Antibody Fv variants against a TusA family sulfurtransferase

The target is a sulfurtransferase TusA family protein: MEADQTLDAKGLQCPMPLVKAQKAIKKMKSGEILKIVTNDSGSYSDIPAWAKTTGNKLIERKEEEGMYIFWIQKS

The starting Fv, its heavy (HC) and light (LC) chains each numbered sequentially: VH: EVQLVQSGAEVKKPGSSVKVSCKASGGIFSNYGYSWVRQAPGQGLEWMGVIVPVLDITNYAQKFQGRVTITADESTSTAYMELSSLRSEDTAVYYCARGLRFLWRGPLAYWGQGTLVTVSS VL: NFMLTQPHSVSESPGKTVTISCTRSSGSFGSKNAQWYQQRPGSAPTTVIYEASKRPSGVPDRFSGSIDSSSNSASLTISGLKTEDEADYYCQSNDGDTLIRVFGGGTKLTVL

Here is the predicted structure of the unmutated complex.
């Protein structure tokens, strides 16, 4: 899936993937898609909860070989 | 060592507001979720809401939406819970509780000592 | 939202085993979405089980927890009951991927 911005958060532990994701999405325009890549297992549930709580939309979530990948659309 | 120290007991009249403080020590204050949980006399635990300061996020139980405000002051490492339009059924012990980390789904691992708020005419 | 239902009270003799149930009215516990808290009179609650089955440091291994997906219930099991285990016990779960937490009504454990 294509994205307007990509955040590589591999190697980061909570809360850092979410801190960086929030900084990135604040700079984006409404409708743009942020791709987030992490290998922190806590992120699998935390990123969807963050998106829902902040009014953004989780488009897709994937798990691939120890990585978790998210596409978040800024509303 | 993690400690949560709450403000002292309060007696309030119906219709007024109360603001309870929770001073946290141990760890980086803003990196955790701070929940408020109340317990009426002889009753169970009731979750009211949470603040996650590093993300500037709050979330409230629907029952308290519109009456509760949870805030945090990073400079003093203190979370606050304000409950407005008090009624006699709001008489309870109010606890602050911190998650193990900012995780929204893990245990409330650390609890304050509780603050008794009595609402009476 | 959902409700968590616990028995109001349970009792058992010292040295025996008790299990406290917690049934979720809608949505799934999943594999890890259950916490258990112990509260003694006049004290704040403390965690005895988190993520369904994990014990915090200092909690005896006679405390255990599980989730049964077929009945959508969580269980706290306390073996080798001691009189100091007499307390109120609360289960807790999150509402899906939200920040919302829900407590069960609590169970008073009496050790006879």

All structures and outcomes here are a structural model's predictions, plausible but unverified by experiment.

Round 1 is HC I57F + LC L99Y. HC I57 rests against target T53 and T54, and LC L99 against T53. The sequence containing both replacements is predicted to bind far more loosely, so the starting design remains the reference. The model finds no reliable pose. Two aromatic rings may crowd the threonines, though either could be responsible alone.

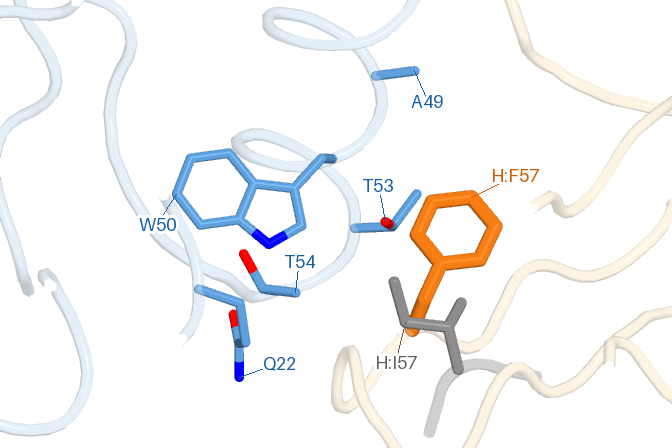
HC I57F near target Q22, A49, W50, T53 and T54, with the old side chain gray, the new one orange and target residues blue. Each close-up shows one of several predicted models, with close polar atoms joined by dashes; the text goes by what most predictions agree on, which may be fewer bonds.

Round 2 is HC T58P, at a threonine that grazes target T53. Predicted affinity decreases relative to the reference, which stands. The variant cannot be placed with confidence; proline may distort the backbone of CDR-H2.

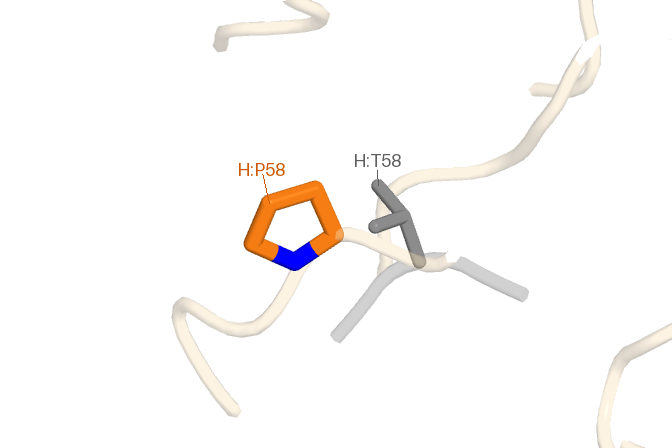
HC T58P, with no target residue close enough to draw.

Round 3 is LC G96Y + LC L99I, in CDR-L3. The glycine has no steady contact, and the leucine meets target T53. The pair is a probable large improvement and becomes the reference. LC I99 reaches target A49 as well as T53, and LC Y96 brushes A49. HC W104 gains a hydrogen bond to target D46, while LC T98 loses its packing against target K52. Better coverage of the small, nonpolar alanine may help, but neither replacement can take the credit alone.

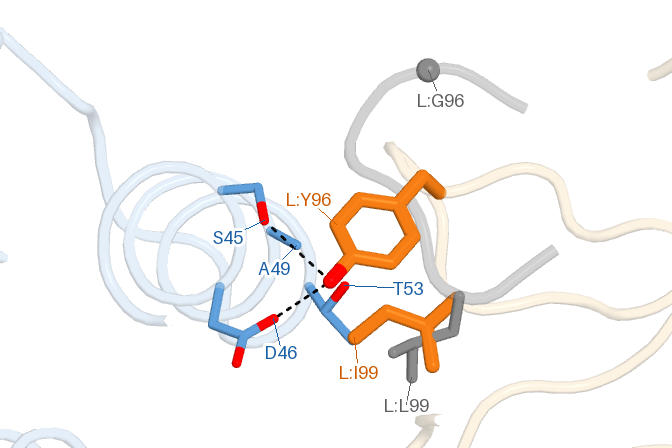
LC G96Y + LC L99I with target S45, D46, A49 and T53.

Round 4 is HC I57L, at the CDR-H2 contact with target T53 and T54. This sequence is predicted to bind more tightly and is carried forward. Leucine keeps both threonines and adds target W50. HC N59 now meets T53, although HC W104 loses its hydrogen bond to target D46. Moving the side chain's branch outward probably gives a better fit against W50.

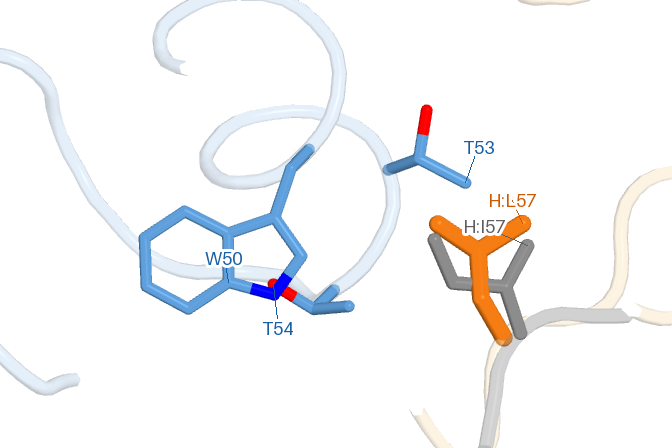
HC I57L with target W50, T53 and T54.

Round 5 is HC V54I + HC F102P. The valine touches target V19, and the CDR-H3 phenylalanine covers target C14 and P15. Computed affinity falls below the reference, and the pair is dropped. HC I54 keeps V19, while HC P102 touches only P15. Proline may offer too little surface or bend the loop, but its effect is not isolated.

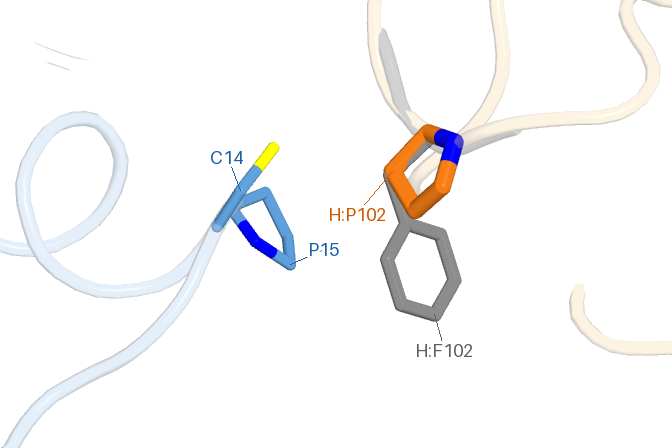
HC F102P with target C14 and P15.

Round 6 is HC T58Y + HC F102I, replacing a glancing contact with target T53 and the ring over C14 and P15. The result is a probable large impairment, leaving the reference unchanged. Both new residues keep the old partners. Despite gains at target V19 and K52, HC N31 loses target P15, HC L57 loses target T54, and HC R105 loses its hydrogen bond to target S45. These scattered changes suggest a shift in how the binder sits.

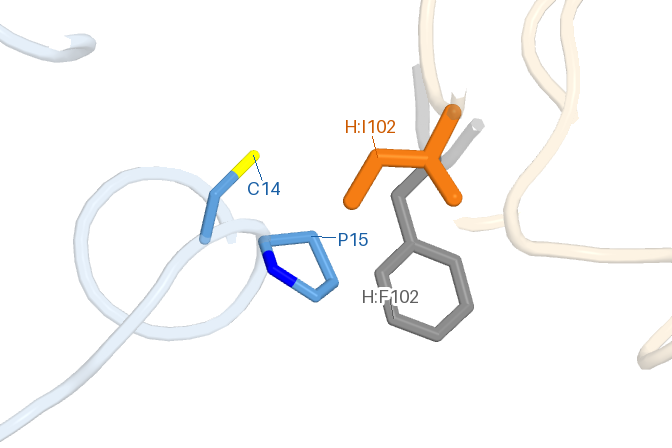
HC F102I with target C14 and P15.

Round 7 is HC F102Y + HC W104H. The phenylalanine lies on target C14 and P15, and the tryptophan on target L18, D46 and W50. This sequence is expected to bind far more loosely and is set aside. HC Y102 retains only C14, and HC H104 only D46. Lost hydrophobic contact with L18 and W50 is a plausible cause, though the added hydroxyl may also cost something.

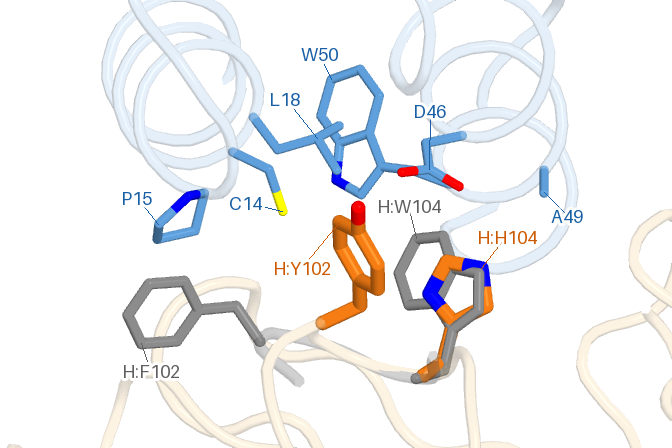
HC F102Y + HC W104H with target C14, P15, L18, D46, A49 and W50.

Round 8 is HC L57S + HC W104R. Both original residues touch target W50; the leucine also meets T53 and T54, and the tryptophan L18 and D46. Modelled affinity drops far below the reference, which stays. No dependable pose emerges, perhaps because polar side chains replace two nonpolar contacts around W50 at once.

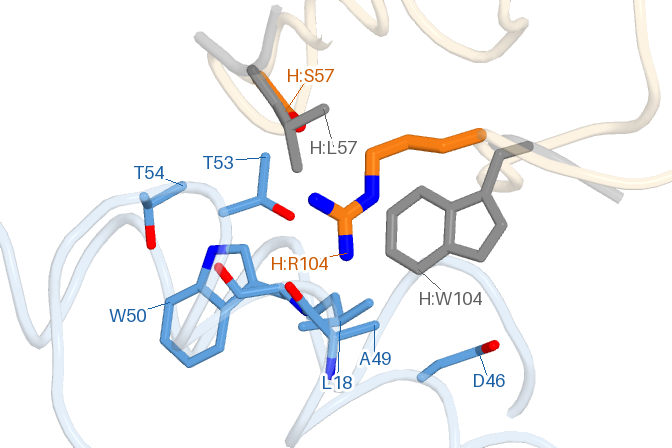
HC L57S + HC W104R laid onto the earlier design's pose, with target L18, D46, A49, W50, T53 and T54.

Round 9 is HC L103W, at another CDR-H3 contact with target C14 and P15. It is a probable large impairment and is not kept. Tryptophan touches the same pair, but HC N31 leaves P15 and HC L55 loses a backbone hydrogen bond to target Q22. The larger ring may push neighboring loops out of position.

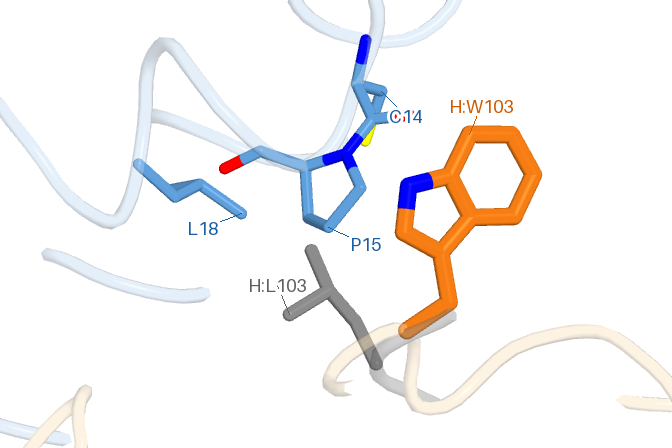
HC L103W with target C14, P15 and L18.

Round 10 is HC L57Q + LC T98N. The leucine sits against target W50, T53 and T54, while the threonine skims target K52 and T53. The sequence is predicted to bind far more loosely, so the reference holds. HC Q57 hydrogen-bonds to T53, LC N98 to K52 and HC W104 to target D46, while HC R105 loses its bond to target S45. The new polar contacts must compete with water and probably cannot repay the lost leucine packing.

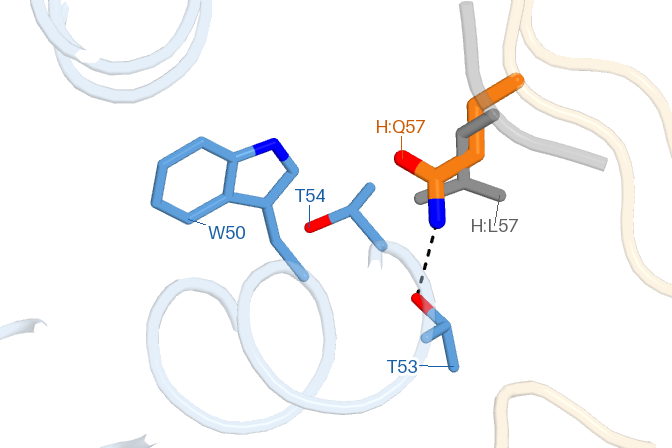
HC L57Q with target W50, T53 and T54.

Round 11 is HC N31Y + HC D56Y. The CDR-H1 asparagine touches target P15, and the CDR-H2 aspartate forms a salt bridge with target K26. Predicted affinity increases, making this variant the reference. HC Y31 stays on P15. HC Y56 lies against target Q22 and hydrogen-bonds to K26, while the backbone bond from HC L55 to Q22 disappears. Tyrosine may help by adding surface while still engaging the lysine, although this round cannot separate the two replacements.

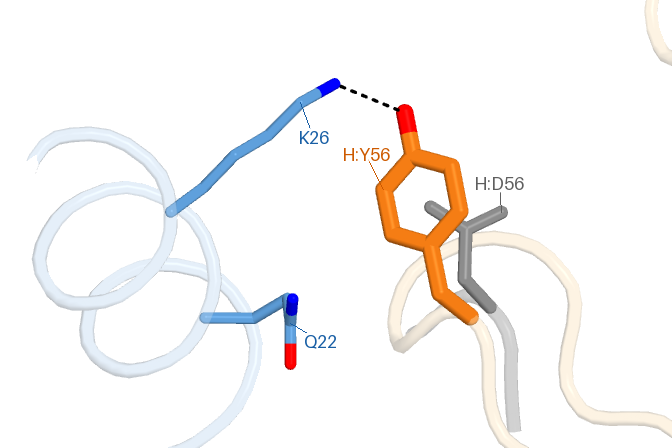
HC D56Y with target Q22 and K26.

Round 12 is HC F102M, replacing the ring on target C14 and P15. It is probably a wash, and the reference keeps phenylalanine. Methionine touches only P15, which suggests that a sizeable, flexible nonpolar side chain can serve here without either a ring or the C14 contact.

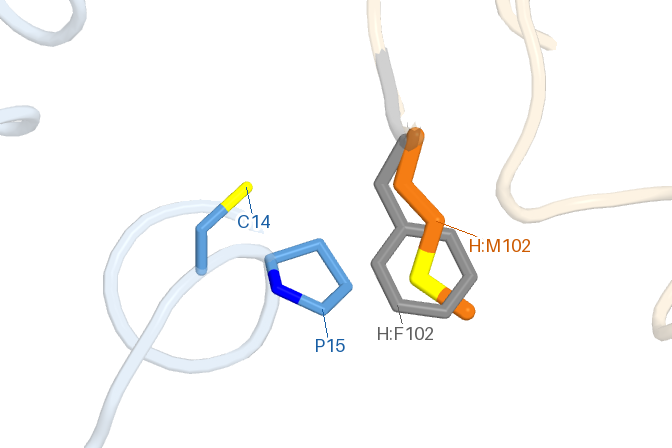
HC F102M with target C14 and P15.

Round 13 is HC Y56N, at the tyrosine engaging target Q22 and K26. This sequence is expected to bind more loosely, so tyrosine stays. Asparagine loses K26 and only grazes Q22. HC L55 regains its backbone bond to Q22 but leaves target W50. The shorter side chain apparently lacks the reach to serve both Q22 and K26.

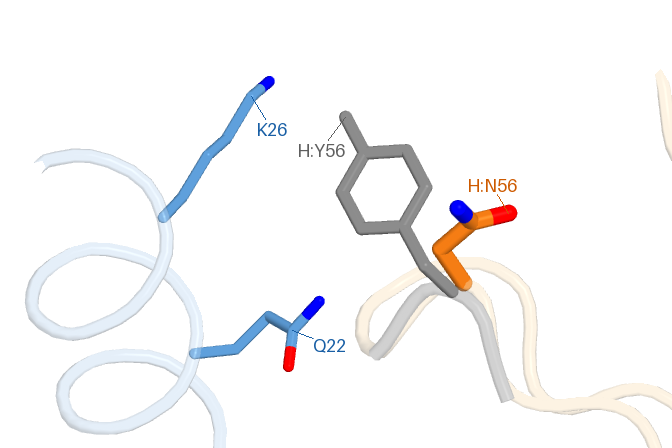
HC Y56N with target Q22 and K26.

Round 14 is HC L57P + HC R105L. The leucine contacts target W50, T53 and T54; the arginine hydrogen-bonds to target S45 and forms a salt bridge with D46. Computed affinity decreases sharply against the reference, which is retained. The pose is uncertain. Proline may disturb CDR-H2, and leucine cannot reproduce the arginine's polar bonds.

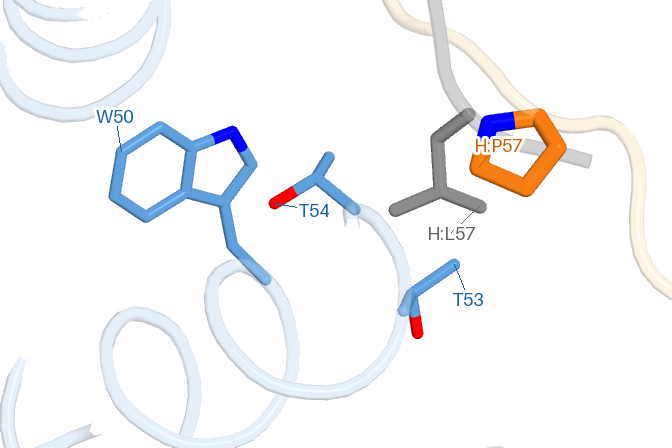
HC L57P with target W50, T53 and T54.

Round 15 is HC Y31L + HC R105Y, changing the tyrosine on target P15 and the arginine bonded to target S45 and D46. The pair is a probable large impairment and is discarded. Again the model cannot settle on a pose. Loss of the salt bridge would fit both this round and the previous one, but neither changes the arginine alone.

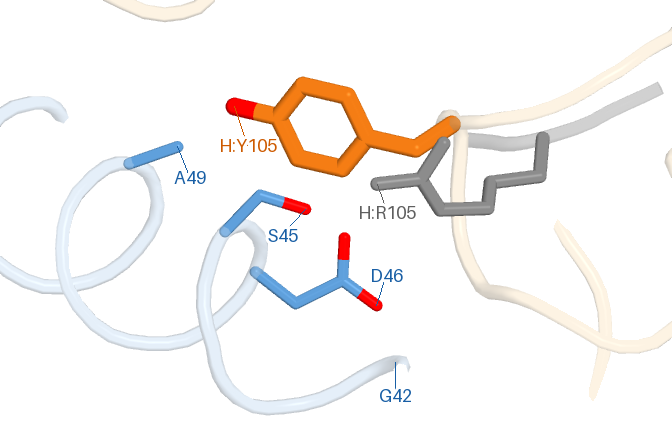
HC R105Y with target G42, S45, D46 and A49.

Round 16 is HC V54F + LC I99V. The valine meets target V19, and the isoleucine spans target A49 and T53. The sequence is predicted to bind far more loosely and does not replace the reference. HC F54 adds target L18, and other HC residues gain contacts, but LC V99 loses A49 and HC N59 loses T53. The ring may tilt the binder, the valine may be too short, or both.

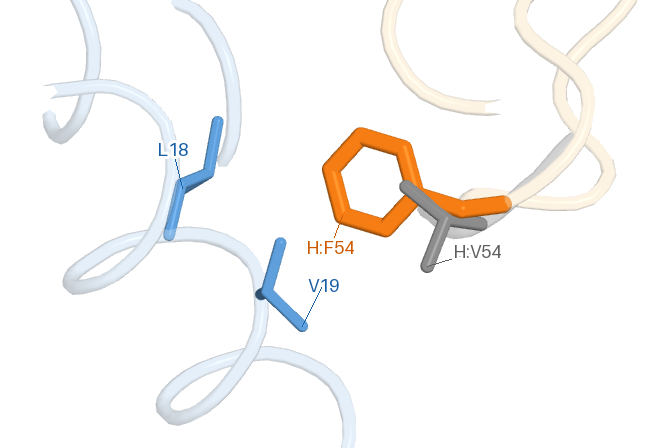
HC V54F with target L18 and V19.

The best design overall is the reference from round 11, carrying HC N31Y + HC D56Y + HC I57L + LC G96Y + LC L99I. It is predicted to bind far better than the start, with a confidently modelled interface.

Its sequence is: VH: EVQLVQSGAEVKKPGSSVKVSCKASGGIFSYYGYSWVRQAPGQGLEWMGVIVPVLYLTNYAQKFQGRVTITADESTSTAYMELSSLRSEDTAVYYCARGLRFLWRGPLAYWGQGTLVTVSS VL: NFMLTQPHSVSESPGKTVTISCTRSSGSFGSKNAQWYQQRPGSAPTTVIYEASKRPSGVPDRFSGSIDSSSNSASLTISGLKTEDEADYYCQSNDYDTIIRVFGGGTKLTVL

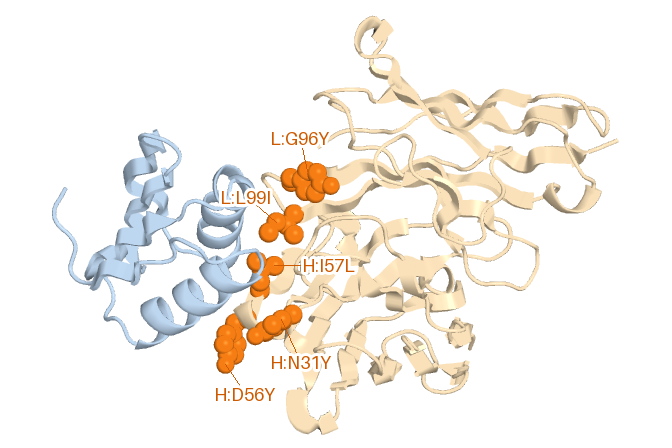
The whole final complex, with the target pale blue, the binder pale orange and side chains that differ from the start as orange spheres.

The predictions favor closely fitted nonpolar side chains over target A49, W50, T53 and T54. Leucine at HC 57 has the most direct support, while isoleucine at LC 99 is favored together with tyrosine at LC 96. HC V54, HC L55 and HC W104 extend this packing across target L18 and V19. Around target C14 and P15, the model favors phenylalanine or methionine at HC 102 and leucine over tryptophan at HC 103, with HC Y31 alongside. The favored polar contacts come from long side chains: tyrosine at HC 56 for target Q22 and K26 and, judging from paired replacements only, arginine at HC 105 for target S45 and D46.

The predictions argue against proline at HC 58, tryptophan at HC 103 and asparagine at HC 56. Less directly, they disfavor polar, aromatic or proline residues at HC 57, replacement of HC W104 by histidine or arginine, and aromatic rings at HC 54 or LC 99. Added contacts alone are a poor guide, since several variants gain them and still have much lower predicted affinity.